# Side-chain changes in an antibody Fv directed at a carboxymuconolactone decarboxylase-like protein

A tyrosine stands out on a helix near the N terminus of the target, a bacterial carboxymuconolactone decarboxylase-like domain-containing protein. It offers both an aromatic face and a hydroxyl group, with a lysine beside it and a largely polar loop earlier in the chain.

Target sequence: MEQRMDLAGEIPAAYKAMMGLEAFVQSTGVEKSLLELIKIRASQINGCAFCIDMHTKDARKAGESEQRIYMLNAWREAPFYSDEERAVLALTESVTLVTQGHVPDDVYSEAERHFDTKRLGEIIMAIVTINAWNRIAITTRMMPQ

Starting Fv sequence: VH: QVQLQESGPGLVKPSETLSLTCTVSGFIIRRYVWHWVRQAPGKGLEWLGVIRSRGSTDYNTPFTSRLTISVDTSKNQFSLKLSSVTAADTAVYYCARFFFLYGDHWGQGTLVTVSS VL: EIVLTQSPDFQSVTPKEKVTITCRASQSVGIILHWYQQKPDQSPKLLIKHASKSASGIPSRFSGSGSGTDFTLTINSLEAEDAATYYCQQFWGTSYTFGQGTKLEIK

The predicted pose of the binder on its target:
């Protein structure tokens, strides 16, 4: 298995634009642990090995429980996540799988119960940003380190 | 696992051409972009240029008239030529991979002395 | 294009001290600012990428912060092996630029 291209090296301006989105997401008040759950879950759904490897390592380095990471793909069946986290995970799945039913009203309403409009916008952008990274990494066949 | 190794003459006469080769192992050279960086004795790091997978290059402005970077995919190597050298070109020369715009893999460096 | 100015140029330090090194960019580089350690007769080693994210295998005593034009590398509880020269690096346009370096010596 081999990488198809080095997108950052070939078109650095595009990589800088992606880093601008990433910097925005990092600058928000969204909890770091929550951002990592979003990134891991979206990456699992999209099957991005590079992103799963990076973000599971980042989460563990930041103190995330290995058990919470292992069970994340089955979060509906596991008691390890708060109501806020579950609302975000449901939103993450709907936004990631947008062609499979868009974002249902009950999913969006549950997110609104936990986050004001500004915070919810920031969460949506975090989901969009990791999905963009997933598509880049998958298309160019970036490999885990 | 991944190694970059510079090779070439360690002594070059003024006005001649400095020529170095970087041998890459652990990566397919066509899949990444490759850089040369140098460091004069007691001085800081100075970026020289980059070569991309299809051979396009960008050079640091002071070197645009003297520098040529090339790639030989059959040998998994890329090379540097710096023409019309002077004592100011005496430096340790590094080949490197800059992935995500930072240098994550570096060669050991090779000292090239320009001496009359 | 963009000049990176580090401070200080040189510092003599005692083990277990907290050390702060700064890097100022002549114009904003966002978070595309990286830090390297270089020991005598060795290649540069990546420490911090994108202002604040540690590279693989880097001890937790190293941390980075900043965005825009002002960046900081911090070494909490310096160890003798941290005696080295430290460089910041950025990318803008088509050019890669390094700061002039900060040399740390152990007293």
């Amino acid at each position: 298995m081999e990488q198809r291209m080095d997108l950052a090296g070939e078109i650095p301006a595009a990589y800088k634009a992606m880093m601008g989105l990433e910097a925005f997401v990092q600058s928000t008040g969204v909890e770091k642990s929550l951002l990592e759950l979003i990134k891991i879950r979206a990456s699992q759904i999209n099957g991005c090995a590079f992103c799963i490897d990076m973000h599971t390592k980042d989460a563990r380095k930041a103190g995330e429980s290995e058990q919470r990471i292992y069970m994340l793909n089955a979060w509906r069946e596991a008691p390890f996540y708060s109501d806020e986290e579950r609302a975000v995970l449901a939103l993450t799945e709907s936004v990631t799988l947008v062609t499979q039913g868009h974002v249902p009203d009950d999913v969006y309403s549950e997110a609104e119960r936990h986050f004001d409009t500004k915070r919810l916008g920031e969460i949506i952008m975090a989901i969009v940003t990791i999905n963009a990274w997933n598509r880049i990494a998958i298309t160019t066949r970036m490999m885990p380190q | 696992q991944v190694q970059l190794q510079e090779s070439g003459p360690g002594l070059v006469k003024p006005s001649e051409t400095l020529s170095l080769t970087c041998t890459v192992s652990g990566f397919i050279i066509r899949r990444y972009v490759w850089h040369w960086v140098r460091q004069a004795p007691g001085k800081g790091l100075e970026w020289l240029g980059v070569i991309r997978s299809r051979g396009s290059t960008d050079y640091n402005t002071p070197f645009t008239s003297r520098l040529t970077i090339s790639v030989d995919t059959s040998k998994n190597q890329f090379s540097l030529k710096l023409s019309s050298v002077t004592a100011a070109d005496t430096a340790v020369y590094y080949c490197a991979r800059f992935f995500f715009l930072y240098g994550d893999h570096w060669g050991q460096g090779t000292l090239v002395t320009v001496s009359s | 294009e963009i000049v990176l100015t580090q401070s200080p140029d040189f510092q003599s330090v005692t083990p277990k001290e907290k050390v702060t090194i700064t890097c100022r960019a002549s114009q904003s580089v966002g978070i595309i600012l990286h830090w390297y350690q270089q020991k005598p007769d060795q290649s540069p080693k990546l420490l911090i990428k994108h202002a604040s994210k540690s590279a693989s295998g880097i001890p937790s005593r190293f941390s980075g912060s900043g965005s825009g034009t002002d960046f900081t590398l911090t070494i909490n509880s310096l160890e003798a092996e941290d005696a080295a020269t430290y460089y910041c690096q950025q990318f803008w346009g088509t050019s890669y630029t390094f700061g002039q370096g900060t040399k740390l010596e152990i007293k």

Positions were numbered sequentially along each chain, without an antibody numbering scheme. All structures and effects on binding described here came from computational prediction, and none was measured. In each round, a variant of the current lead was compared with that lead.

## Round 1: light-chain K to L at position 53

For light-chain K to L at position 53, in CDR-L2, the predicted outcome was no appreciable change in affinity. A positive charge gave way to a hydrophobic side chain, but neither Fv could be placed reliably on the target, so no contacts could be compared. The starting design remained the current lead.

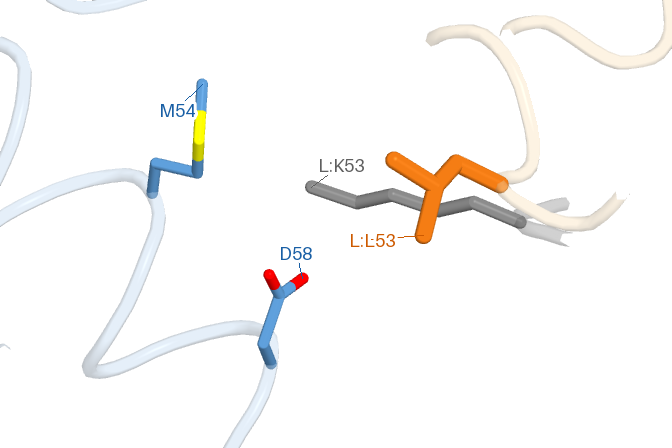
Light-chain K to L at position 53, with the old side chain in gray, the new one in orange, and target M54 and D58 in blue. In every panel, a dashed line is a polar contact in that particular model; some don't hold up in repeat predictions, and the text doesn't count them.

## Round 2: heavy-chain V to I at position 33

The variant with heavy-chain V to I at position 33 showed essentially unchanged binding in the model. Isoleucine lengthened this branched CDR-H1 side chain by one carbon. The binding geometry was still uncertain, and valine was retained.

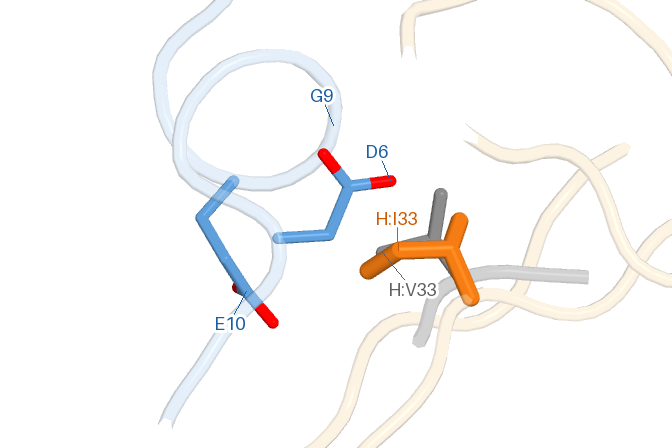
Heavy-chain V to I at position 33, with target D6, G9 and E10.

## Round 3: heavy-chain F to L at position 100

Heavy-chain F to L at position 100 seemed to help predicted binding. Where the phenylalanine design had lacked a dependable placement, the variant settled with this CDR-H3 leucine against target Y15 and M142. A smaller side chain may have fitted between them more readily than a rigid ring. The variant became the current lead.

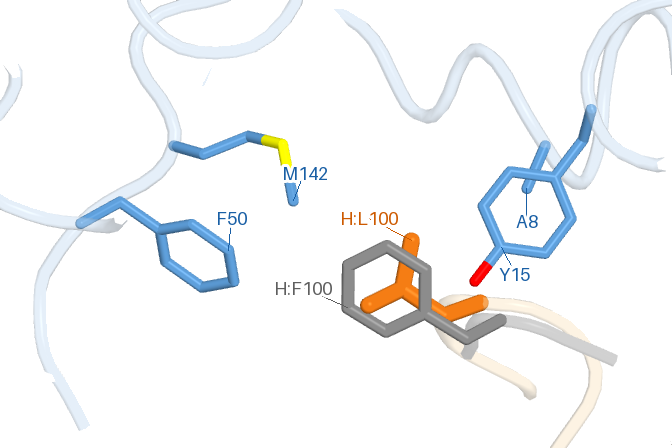
Heavy-chain F to L at position 100, with target A8, Y15, F50 and M142.

## Round 4: heavy-chain R to S at position 31

Introduced into the current lead, heavy-chain R to S at position 31 boosted modelled binding to the target. The CDR-H1 arginine had rested against target R4, bringing like charges together. Serine lay against target Q3, each residue hydrogen-bonding to the other's backbone, and also formed a backbone-to-backbone hydrogen bond with target D6. Relief of repulsion and a closer fit to the loop were both plausible causes. The change was carried forward.

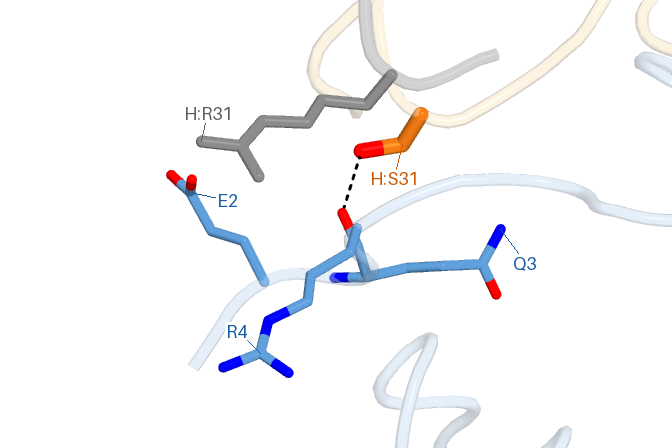
Heavy-chain R to S at position 31, with target E2, Q3 and R4.

## Round 5: light-chain I to L at position 31

According to the model, light-chain I to L at position 31 probably did not alter affinity. The CDR-L1 isoleucine had contacted target M19, and leucine reached target E22 and A23 as well. The wider contact brought no evident advantage, and isoleucine stayed.

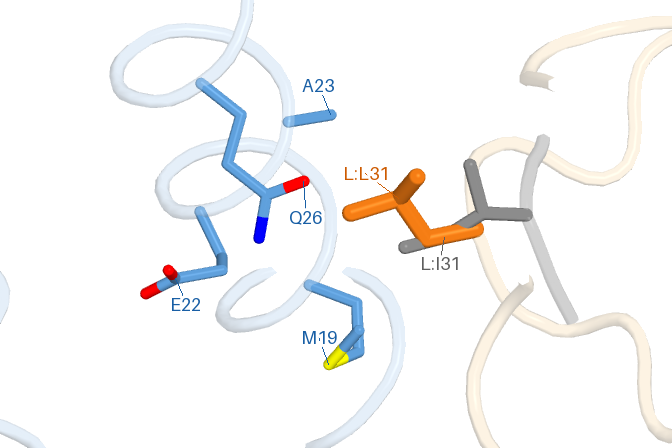
Light-chain I to L at position 31, with target M19, E22, A23 and Q26.

## Round 6: heavy-chain Y to N at position 32

On this prediction, heavy-chain Y to N at position 32 would make binding stronger. The CDR-H1 tyrosine had leaned on target Q3, whereas asparagine hydrogen-bonded to it. Heavy-chain F99 also gained contact with target F50, suggesting that removal of the bulky ring let CDR-H3 seat more closely. The current lead took on this change.

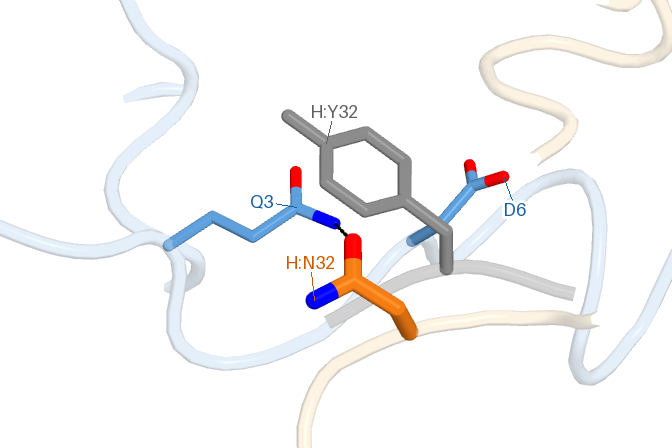
Heavy-chain Y to N at position 32, with target Q3 and D6.

## Round 7: light-chain G to D at position 93

The predicted outcome of light-chain G to D at position 93 was about the same affinity. Like glycine, the aspartate in CDR-L3 only grazed target K16, forming no salt bridge despite its complementary charge. The change was set aside.

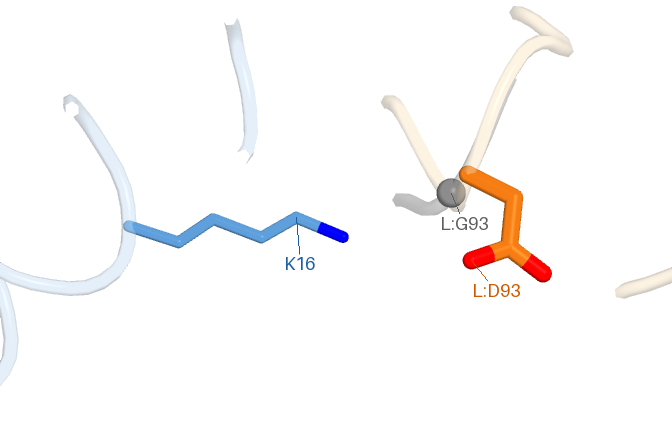
Light-chain G to D at position 93, with target K16.

## Round 8: heavy-chain V to Q at position 33

The variant with heavy-chain V to Q at position 33 showed far poorer predicted binding. Valine had sat against target G9, while glutamine contacted and hydrogen-bonded to target D6, and the Fv shifted. Heavy-chain R30 and R52 now met target E2 and G9, respectively, and heavy-chain S56 hydrogen-bonded to target E10. However, heavy-chain I28 left target E2, and heavy-chain S31 lost its hydrogen bonds with target Q3.

Glycine allows a partner to approach a helix closely, and the longer, polar side chain probably could not be accommodated there without displacing CDR-H1. Valine was kept.

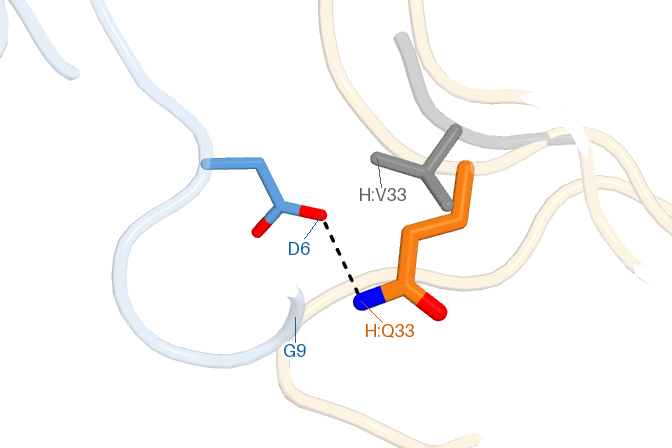
Heavy-chain V to Q at position 33, with target D6 and G9 and the previous binder superimposed on the new pose.

## Round 9: heavy-chain L to N at position 100

Heavy-chain L to N at position 100 seemed not to matter for computed binding. Asparagine preserved the backbone hydrogen bond to target D6 and the packing against target Y15 that leucine made in the current lead. Contact with target M142 was lost, while heavy-chain V33 gained contact with target D6. Because the two side chains are similar in size, the result suggested that hydrophobicity was not essential here. Leucine was retained.

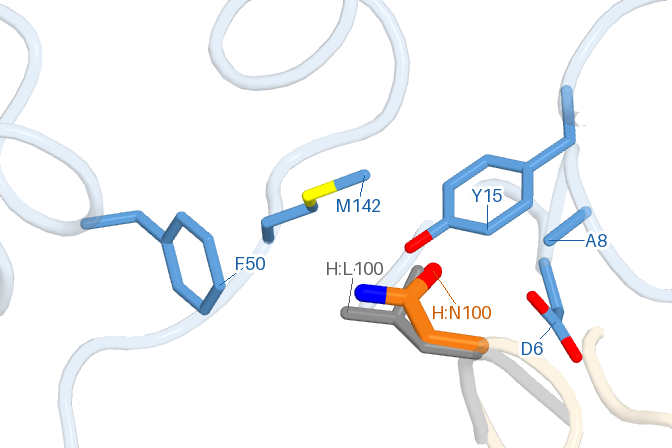
Heavy-chain L to N at position 100, with target D6, A8, Y15, F50 and M142.

## Round 10: heavy-chain L to F at position 100

Swapped into the current lead, heavy-chain L to F at position 100 impaired predicted binding. Phenylalanine kept the backbone hydrogen bond to target D6, still met target Y15 and M142, and additionally touched target A8. The contacts alone therefore did not explain the loss, although crowding by the ring would agree with rounds 3 and 9. Leucine again stayed.

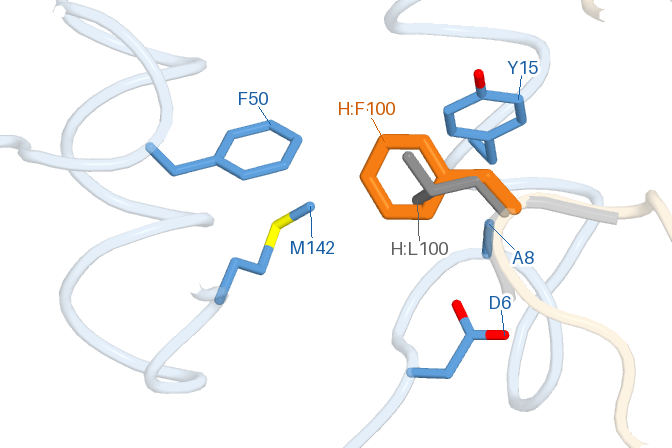
Heavy-chain L to F at position 100, with target D6, A8, Y15, F50 and M142.

## Round 11: heavy-chain I to Y at position 28

In the model, heavy-chain I to Y at position 28 probably left affinity where it was. Both CDR-H1 residues lay against target E2. The tyrosine's backbone added a hydrogen bond to that glutamate, as did heavy-chain N32, but such bonds near a chain end may do little more than replace bonds to water. The change was not adopted.

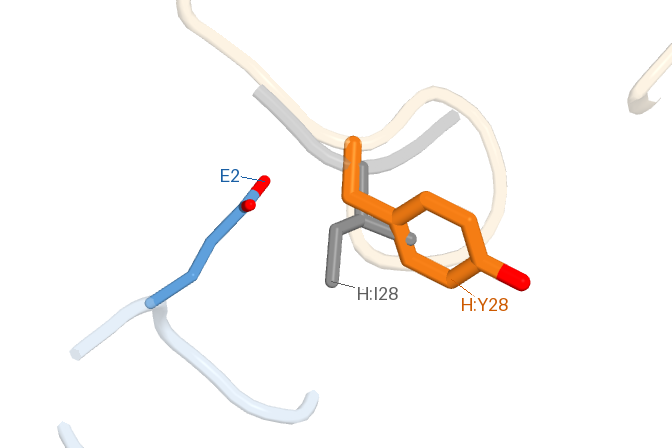
Heavy-chain I to Y at position 28, with target E2.

## Round 12: heavy-chain N to G at position 32

As predicted, binding would be no different with heavy-chain N to G at position 32. Glycine gave up the hydrogen bond to target Q3 and only brushed target E10, while heavy-chain F27 and V33 gained contacts with target Q3 and D6, respectively. This suggested that the gain in round 6 owed more to removing tyrosine than to the new hydrogen bond. Asparagine remained in the current lead.

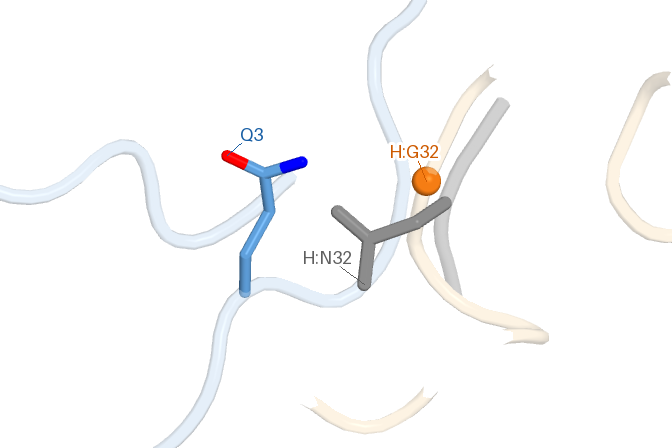
Heavy-chain N to G at position 32, with target Q3.

## Round 13: heavy-chain V to H at position 33 and F to E at position 99

For heavy-chain V to H at position 33 combined with F to E at position 99, the predicted outcome was a large loss of affinity. Histidine exchanged valine's contact with target G9 for packing and a hydrogen bond at target D6. In CDR-H3, phenylalanine had spanned target Q3, D6, F50 and M142, whereas glutamate scarcely reached Q3. The Fv shifted, bringing light-chain I31 and I32 against target A23 and Y15, respectively. Heavy-chain I28 lost target E2, and heavy-chain S31 lost its hydrogen bonds with target Q3.

The displacement resembled round 8, but replacing an aromatic ring with an acid near target D6 could also have been costly. The two effects could not be separated, and neither change was kept.

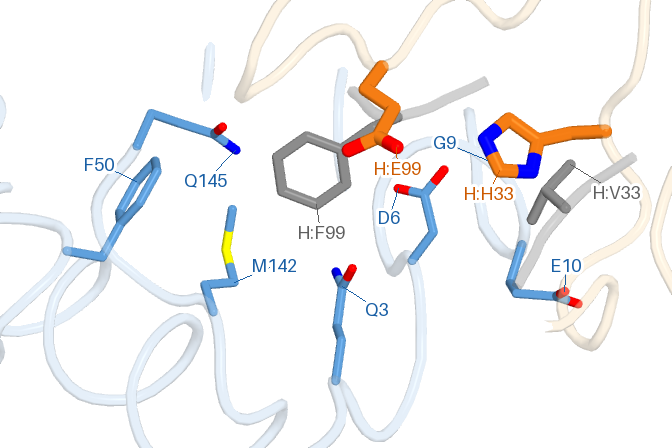
Heavy-chain V to H at position 33 and F to E at position 99, with target Q3, D6, G9, E10, F50, M142 and Q145.

## Round 14: light-chain F to Q at position 91 and W to E at position 92

The variant with light-chain F to Q at position 91 and W to E at position 92 showed better predicted binding. Both CDR-L3 aromatics had rested on target K16, with phenylalanine also touching target P12. Glutamine preserved the proline contact and hydrogen-bonded to the lysine through its backbone and side chain, while glutamate formed a salt bridge with the same lysine. Heavy-chain L101 also gained contact with target P12.

Polar partners probably suited the lysine's charged tip better than the rings had, although neither change could be credited alone. Both were carried forward.

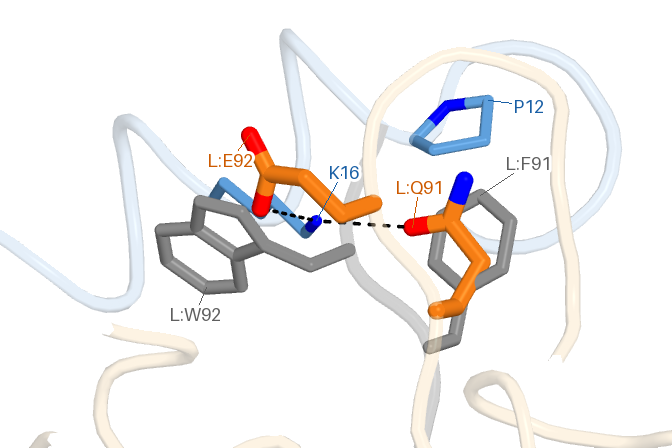
Light-chain F to Q at position 91 and W to E at position 92, with target P12 and K16.

## The combined changes

The round 14 variant ranked best overall, with a confidently modelled interface and far better predicted binding than the start. It differed from the start in carrying heavy-chain S31, N32 and L100 and light-chain Q91 and E92.

Final Fv sequence: VH: QVQLQESGPGLVKPSETLSLTCTVSGFIIRSNVWHWVRQAPGKGLEWLGVIRSRGSTDYNTPFTSRLTISVDTSKNQFSLKLSSVTAADTAVYYCARFFLLYGDHWGQGTLVTVSS VL: EIVLTQSPDFQSVTPKEKVTITCRASQSVGIILHWYQQKPDQSPKLLIKHASKSASGIPSRFSGSGSGTDFTLTINSLEAEDAATYYCQQQEGTSYTFGQGTKLEIK

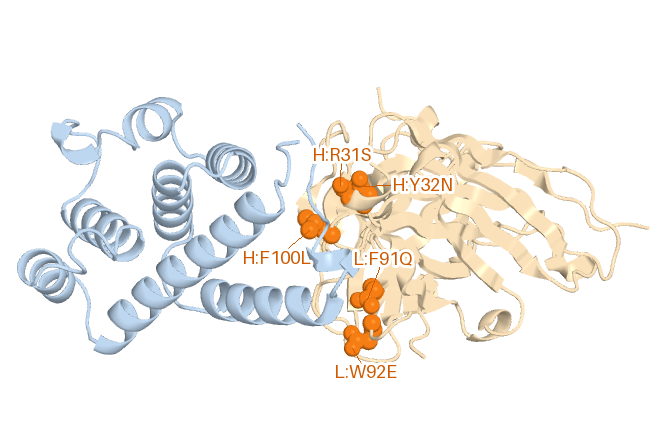
The whole final complex, with the target in pale blue, the binder in pale orange, and side chains that differ from the start as orange spheres.

## What the predictions favored

Along the target's N-terminal loop, the predictions favored compact CDR-H1 residues: serine at heavy-chain position 31, hydrogen-bonded to target Q3, and asparagine or glycine at position 32. Heavy-chain V33 supplied a short hydrophobic side chain against target G9 and E10, to which the unvaried heavy-chain R52 and S53 hydrogen-bonded.

CDR-H3 covered the more hydrophobic surface. Heavy-chain F99 reached target F50 and M142, though it was never changed alone, and heavy-chain L100 and L101 lay against target Y15. A medium-sized side chain, leucine or asparagine, was preferred at position 100.

The light chain added polar partners, with Q91 and E92 favored as a pair around target K16. Light-chain H50 hydrogen-bonded to target Y15 and light-chain K53 formed a salt bridge with target D58, although the value of these contacts was not established.

In the heavy chain, the predictions disfavored arginine at position 31, tyrosine at 32, phenylalanine at 100 and, most strongly, glutamine at 33 or histidine at 33 paired with glutamate at 99. Added contacts alone were a poor guide: the predictions favored side chains whose size and charge suited the local surface while leaving CDR-H1 seated against target Q3.